# Side-chain swaps in a minibinder against gamma-SNAP

The binder covered a mostly helical surface near the C-terminal end of gamma-soluble NSF attachment protein from Endopterygota, where a hydrophobic strip ran between charged side chains. It was a 63-residue minibinder with two helices joined by an acidic loop. All structures and outcomes here were computed by a prediction model, and none was confirmed by experiment.

Target: MSKIEEANEHIRQAEKALKLTFLKWRPDYEVAADEYSHAATCFRIAKSYAQCKDCLVKAADCYKQTKAWFHAAKSIEQALVICKEMGDLSEISKLAHSACSLFQQHGSPESGVTALDKAAKMLEATQPQQALELFKRAADIIMVGPAVLCHKSKQIITKI

Starting binder: DEQQRDLRIVRRILRKIRRIRKRIDDDDDDDDDDEENRRIIRALFPYLQALFRRIEERSEREQ

Predicted complex (target, then binder):
Amino acid sequence: MSKIEEANEHIRQAEKALKLTFLKWRPDYEVAADEYSHAATCFRIAKSYAQCKDCLVKAADCYKQTKAWFHAAKSIEQALVICKEMGDLSEISKLAHSACSLFQQHGSPESGVTALDKAAKMLEATQPQQALELFKRAADIIMVGPAVLCHKSKQIITKI
Amino acid sequence: DEQQRDLRIVRRILRKIRRIRKRIDDDDDDDDDDEENRRIIRALFPYLQALFRRIEERSEREQ
């Protein structure tokens, strides 16, 4: 009870930070992201995983507004782990693709590949086609940096 | 079961390519070492693509 009440207080503080007033011209997305992240921690401890995931996604949205792509991607990665804890694999692929795109926007494609690999391992046993698609994207990201390698690989395939 | 084995092979090959890619990106690497590493990646990539195709074709036959 106190953890869920604590989480709801953090949500109220996040919504307050996003509200425009006479004295505030812009939402305070950084404060809101911090408050949503704290709410997510409280919900995780209380084992309210659906609400934990929702808060993590909201934190990521706030981080996007401040162009904090890395923090947004990390929030989505945490949501991905929460989905695994719930045993709900339905959103893991979507979350992995989102985290990967945010890591790429940050300039850290290796972190994006790591997120895709983590998600693919979670899906490997029960949803092998989704795991394959994540691996295919990871391969594309690794090879795009060496555009020469993709060009050379095309030539190698022709000789085979 | 075969599909699971093929996915594990894909994961292992991807990990190897990632390690080799990191060595190419290091500032202190010899140009000759970088070229050998690029050759290894060029050899592994078509094999990885062939594995993707095999897994996809197996899934289509099972549907």

Each trial was built on, and compared with, the best design so far, called the parent. All swaps were in the binder, and every residue mentioned with a number above 100 is the target's.

## Trial 1: R11Q+L14F

On the first helix, Arg11 formed a salt bridge with the target's Glu124 and lay against Lys121 and Phe135, while Leu14 touched Phe135 and Ala139. Predicted binding was weaker. Gln11 kept only Phe135, and although Phe14 reached further, to Asp117, Ala138 and Ile142, the binder's Phe52 lost Ala139. The missing charge or the added bulk could have been responsible.

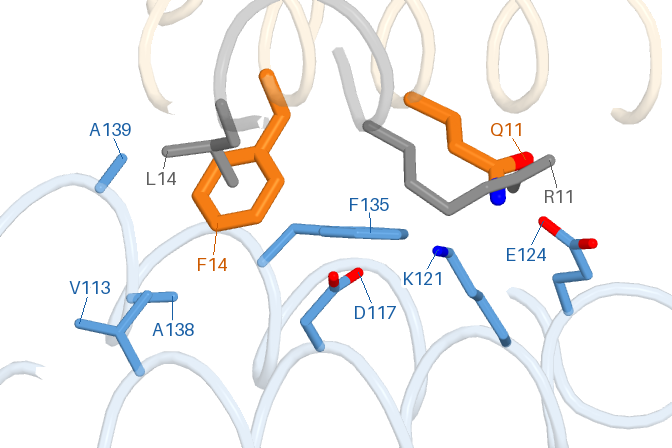
R11Q+L14F near Asp117, Glu124, Phe135 and Ala139, with old side chains gray, new ones orange and target residues blue. Dashes in these pictures mark polar contacts in a single prediction; the text goes by what most predictions agree on, which may be fewer bonds.

## Trial 2: L48V

Leu48, on the second helix, only grazed Ala139. The swap brought a large predicted loss, and Val48 made no lasting target contact. So slight a contact hardly explained the drop. Valine is shorter and less suited to helices, so it may have undermined the binder's own packing.

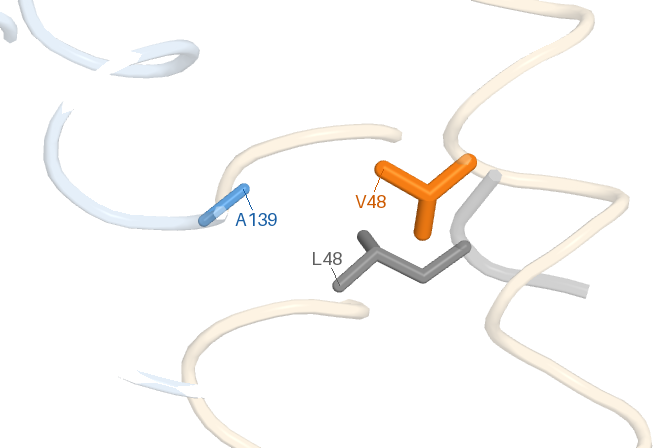
L48V beside the target's Ala139.

## Trial 3: L7I+R18K+I55V

Leu7 nestled among Glu124, Pro128, Leu132 and Phe135, and Ile55 touched Leu132. Arg18 paired with Glu110, hydrogen-bonded to its backbone and to Thr114, and leaned on Val113 and Ile142. The variant ranked far worse and could not be placed reliably on the target. Even conservative swaps alter branching, reach and hydrogen bonding, though no single one could be blamed.

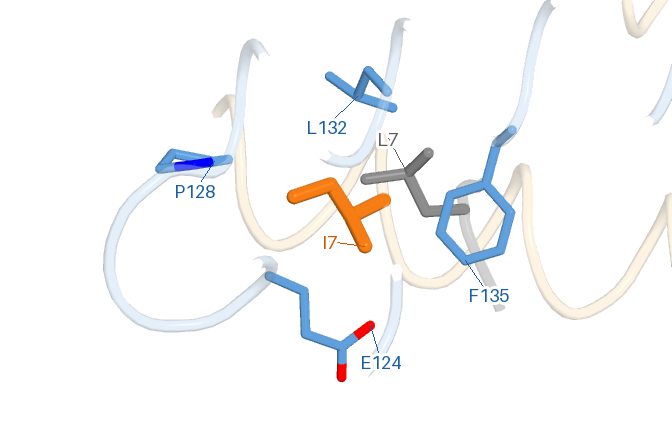
L7I among Glu124, Pro128, Leu132 and Phe135.

## Trial 4: R15H+D32E

Neither Arg15 on the first helix nor Asp32 on the second had a persistent target contact. The pair came out ahead in the prediction and was carried forward. His15 brushed Asp117 and Glu32 stayed clear, so contacts explained little. Glutamate suits helices better than aspartate, which may have helped.

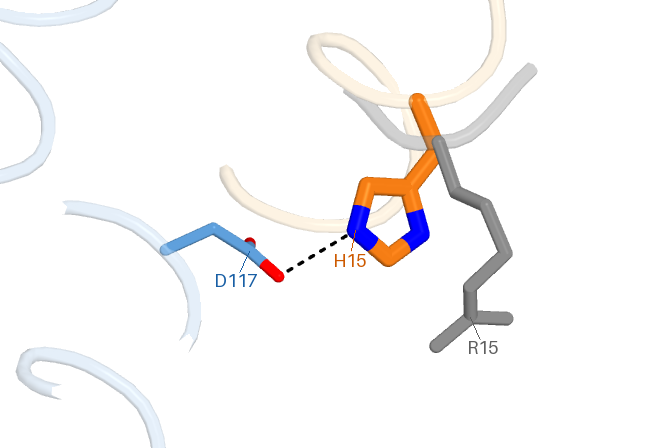
R15H next to the target's Asp117.

## Trial 5: H15Y+F45Y

His15 lightly touched Asp117, and Phe45 on the second helix rested on Met143. Predicted binding was about the same, and the parent stayed. Tyr15 lost the light contact, while Tyr45 still met Met143, suggesting that either aromatic ring could serve there.

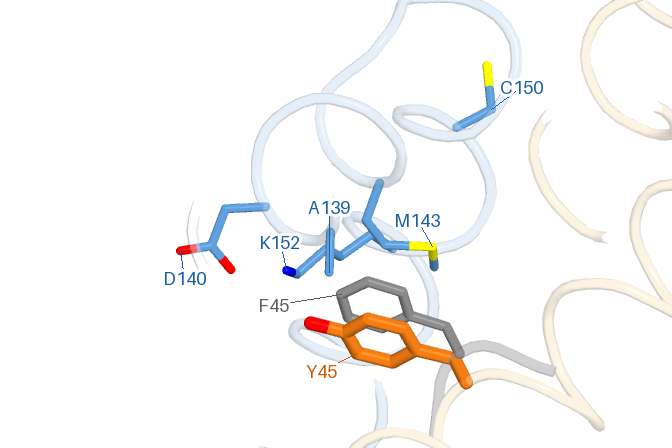
F45Y with Ala139, Asp140, Met143 and Lys152.

## Trial 6: R11Y+R18E+S59V

Arg11 paired with Glu124, Arg18 with Glu110, and Ser59 hydrogen-bonded to Gln129. This combination fell far behind in the prediction, with no trustworthy binding mode. It removed both arginines and put a negative charge where one had faced Glu110, a plausible but unseparated cause.

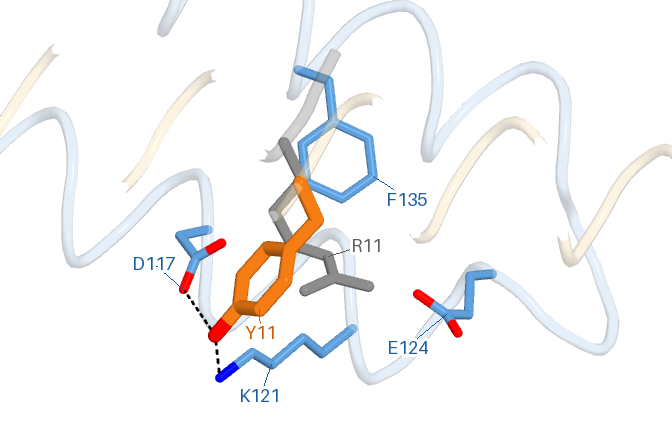
R11Y near Asp117, Lys121, Glu124 and Phe135.

## Trial 7: Q4L

Near the binder's N-terminus, Gln4 touched Ala125 and hydrogen-bonded to its backbone. Predicted binding was stronger, and Leu4 joined the parent. It lay against Glu124, while the binder's Arg8 gained a salt bridge to Glu124 and Arg11 gained one to Asp117. Leucine probably covered the nonpolar stem of Glu124 and let the helix settle into better charge pairing.

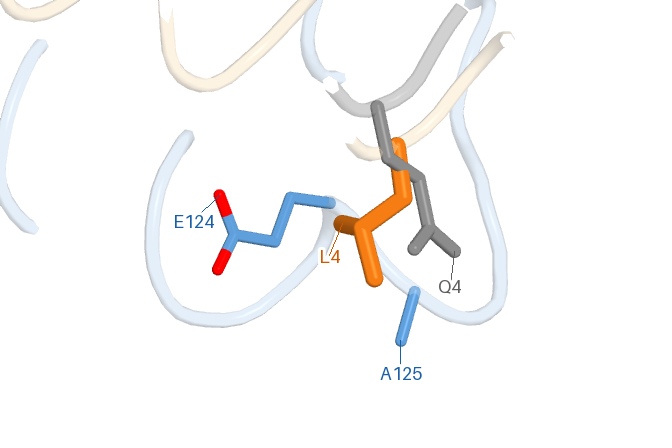
Q4L beside Glu124 and Ala125.

## Trial 8: L7A+R8T+D34E

Leu7 touched Glu124, Pro128, Ala131, Leu132 and Phe135, Arg8 paired with Glu124, and Asp34 was away from the interface. A large predicted loss followed. Ala7 reached only Glu124 and Leu132, Thr8 offered Glu124 just a hydrogen bond, and Glu34 stayed clear. Arg11 and His15 also lost their bonds to Asp117. An underfilled hydrophobic patch and poorer charge pairing were likely contributors.

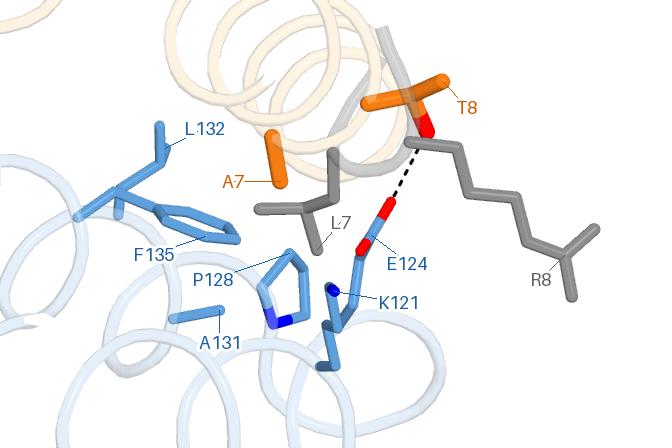
L7A+R8T near Glu124, Pro128, Ala131, Leu132 and Phe135.

## Trial 9: R11Y+D29W

Arg11 formed a salt bridge with Asp117 and lay along Phe135 and the like-charged Lys121. Asp29, in the loop, had no regular partner on the target. The variant ranked worse. Tyr11 touched the same residues without the salt bridge, and His15 lost its hydrogen bond, although Arg18 now paired with Asp117. Trp29 found no partner. Bulk seemed unable to replace charge at position 11, but the loop swap may have mattered too.

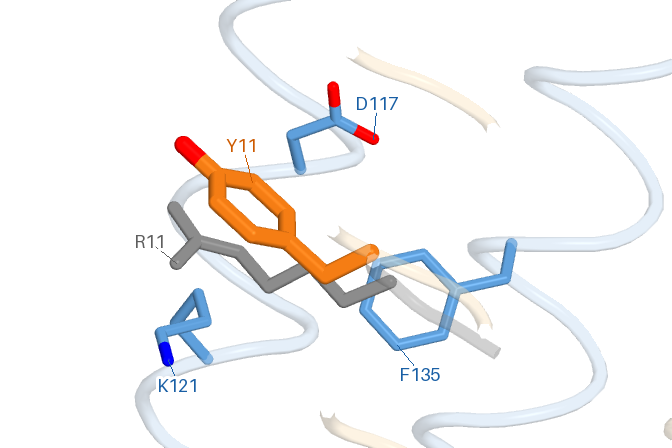
R11Y against Asp117, Lys121 and Phe135.

## Trial 10: H15N

In this parent, His15 hydrogen-bonded to Asp117. The prediction hardly moved, so histidine stayed. Asn15 only skimmed Asp117, and Arg18 lost its bond to the Glu110 backbone. Together with the earlier tyrosine, this suggested a tolerant edge position.

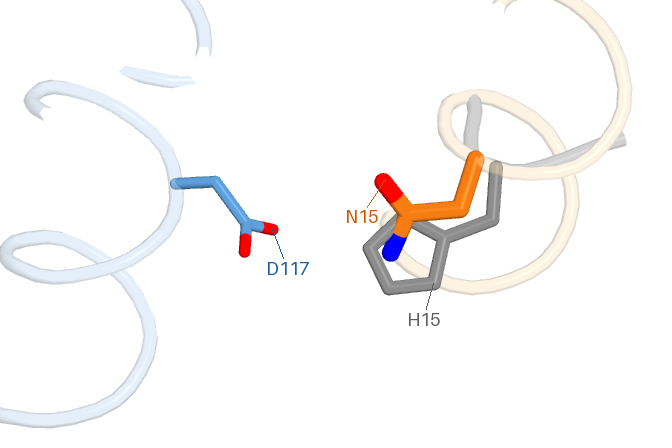
H15N beside the target's Asp117.

## Trial 11: V10P+R21K

Val10 touched Phe135. Further along the first helix, Arg21 paired with Glu110, rested on Ile142 and hydrogen-bonded to its backbone. The variant ranked far worse, and its position on the target was uncertain. Proline lacks a backbone NH and may have disrupted the helix, though lysine's poorer hydrogen bonding could also have contributed.

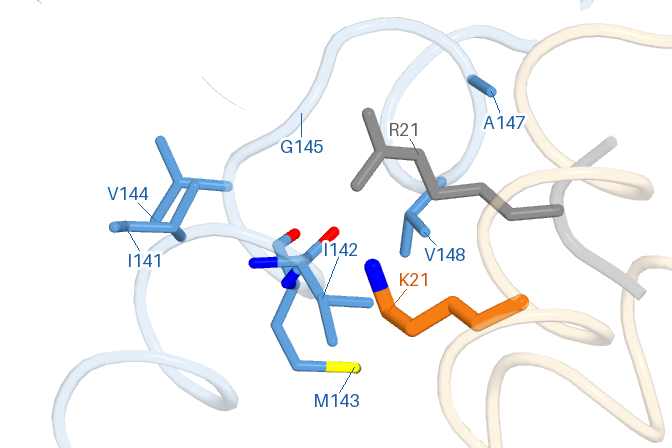
R21K laid onto the parent's pose, near Ile142, Met143, Gly145 and Val148.

## Trial 12: E56D

Glu56, late in the second helix, touched Leu132 and formed a salt bridge with Lys136, close to the like-charged Glu133. There was no clear predicted gain or loss, and glutamate was kept. Asp56 gave up Leu132 but still paired with Lys136, so the extra length appeared dispensable.

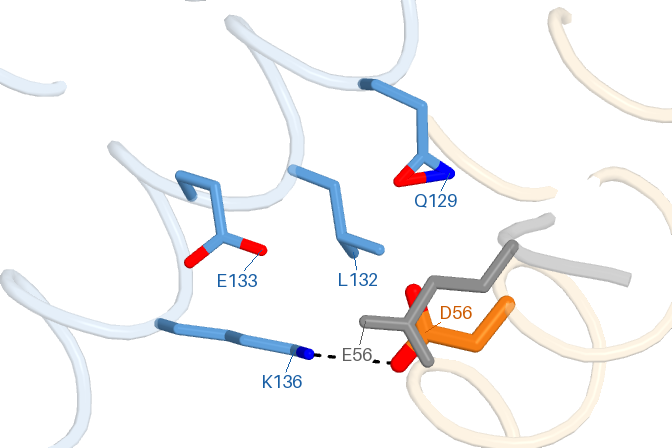
E56D with Gln129, Leu132, Glu133 and Lys136.

## Trial 13: R11V+I24L+F52I

Arg11 spanned Asp117, Lys121 and Phe135, and Ile24 made no regular target contact. On the second helix, Phe52 covered Leu132, Phe135, Lys136 and Ala139. Predicted binding was much weaker, with no dependable docking arrangement. Shrinking central side chains on both helices probably removed too much interface.

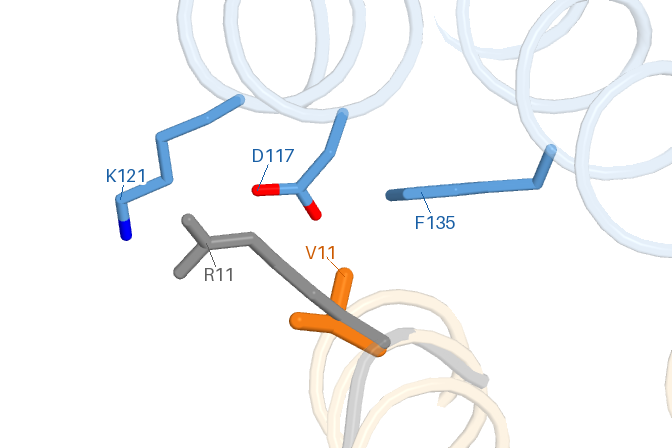
R11V laid onto the parent's pose, near Asp117, Lys121 and Phe135.

## Trial 14: L4M+R8H+E56M

Leu4 lay against Glu124, Arg8 paired with that same residue, and Glu56 paired with Lys136. The trio came out far behind in the prediction and yielded no convincing complex. Methionine is uncharged and histidine mostly so, making the loss of both salt bridges a possible explanation.

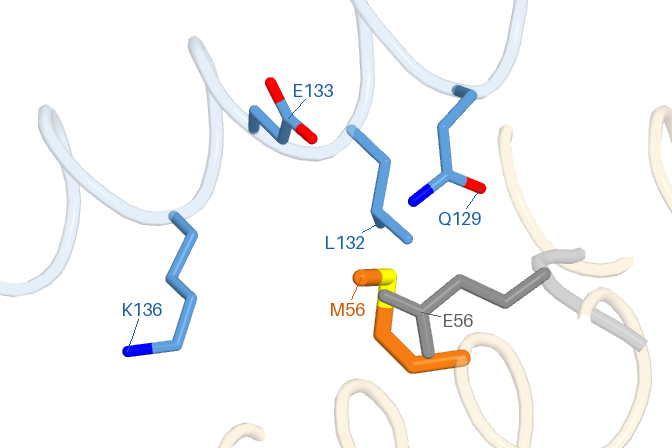
E56M near Gln129, Leu132, Glu133 and Lys136.

## Trial 15: L4Q+R11E+L14M

Leu4 touched Glu124, Arg11 paired with Asp117, and Leu14 rested on Phe135 and Ala139. The predicted loss was large. Gln4 bonded to the backbone of Glu124 and Ala125, and Met14 added Ala138. Glu11 paired with Lys121 but sat near the like-charged Glu124, and Arg8 lost its salt bridge. Undoing Q4L and adding an acid among acids probably outweighed the new contacts.

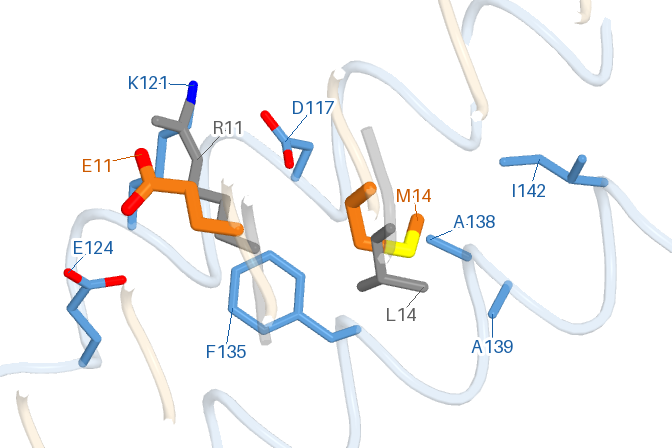
R11E+L14M near Asp117, Lys121, Glu124, Phe135 and Ala139.

## Trial 16: Q3I+D27N+P46A

Gln3 touched Pro128, while Asp27 in the loop and Pro46 in the second helix had no lasting target contacts. The variant ranked better and became the parent. Ile3 still met Pro128, Asn27 grazed Lys152, and Ala46 stayed off the target. A more hydrophobic partner for Pro128 or a more regular helix could explain the gain, but neither was tested alone.

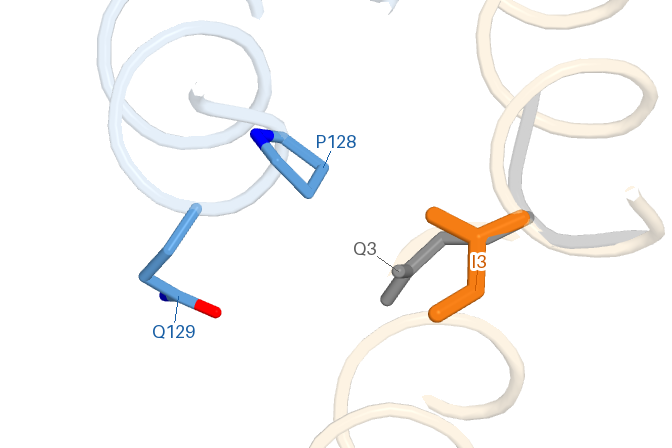
Q3I beside Pro128 and Gln129.

## Trial 17: Q49D

Gln49, on the second helix, did not engage the target consistently. Predicted binding was essentially unchanged, and the parent was retained. Asp49 made no contact either, which probably explained why the added charge was tolerated.

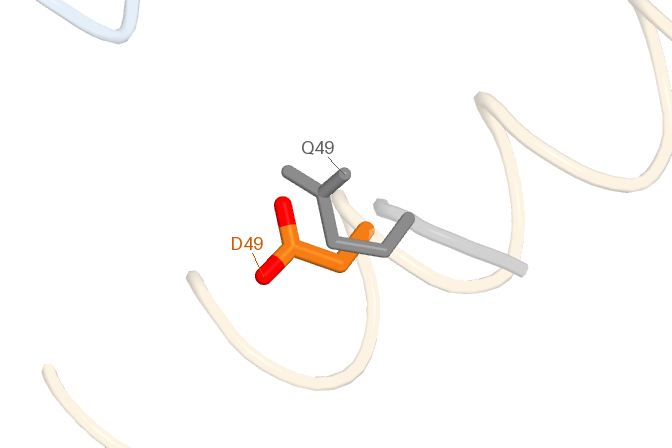
Q49D, with no target residue close enough to be drawn.

## The resulting design and what the target favors

The best design came from trial 16 and carried Q3I+Q4L+R15H+D27N+D32E+P46A. It ranked far better than the start, with a confidently predicted interface.

Final binder: DEILRDLRIVRRILHKIRRIRKRIDDNDDDDEDDEENRRIIRALFAYLQALFRRIEERSEREQ

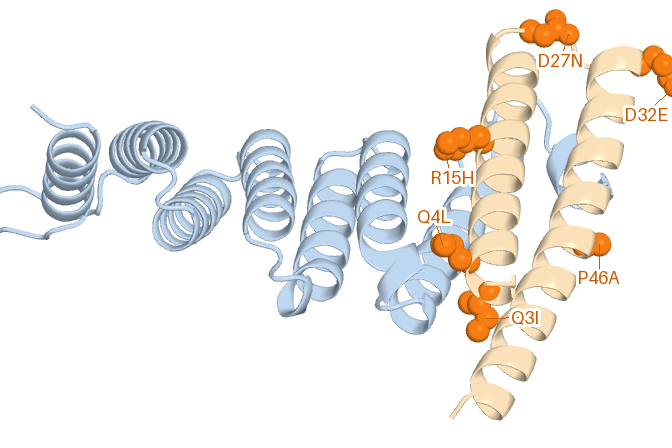
The final complex, with the target pale blue, the binder pale orange and side chains that differ from the start as orange spheres.

The predictions favored hydrophobic cover over the target's strip from Pro128 through Leu132, Phe135 and Ala139 to Met143. The binder supplied it with Ile3, Leu7, Val10, Leu14, Phe52, Ile55 and an aromatic ring at position 45. Leucine was preferred to glutamine at position 4, the only gain traced to a single swap, and to valine at position 48, despite little direct contact there.

Beside the strip, the predictions favored complementary charges: Arg8 for Glu124, Arg11 for Asp117, Arg18 and Arg21 for Glu110, and an acid of either length at position 56 for Lys136. The binder's Glu35 also paired with Lys159, though it was never varied. Positions 15 and 49 tolerated the alternatives tried.

The predictions argued against shrinking Leu7 or Phe52, putting proline in the first helix, and replacing the interface arginines, especially with acids. Those swaps all came in combinations, so their individual costs remained inferences.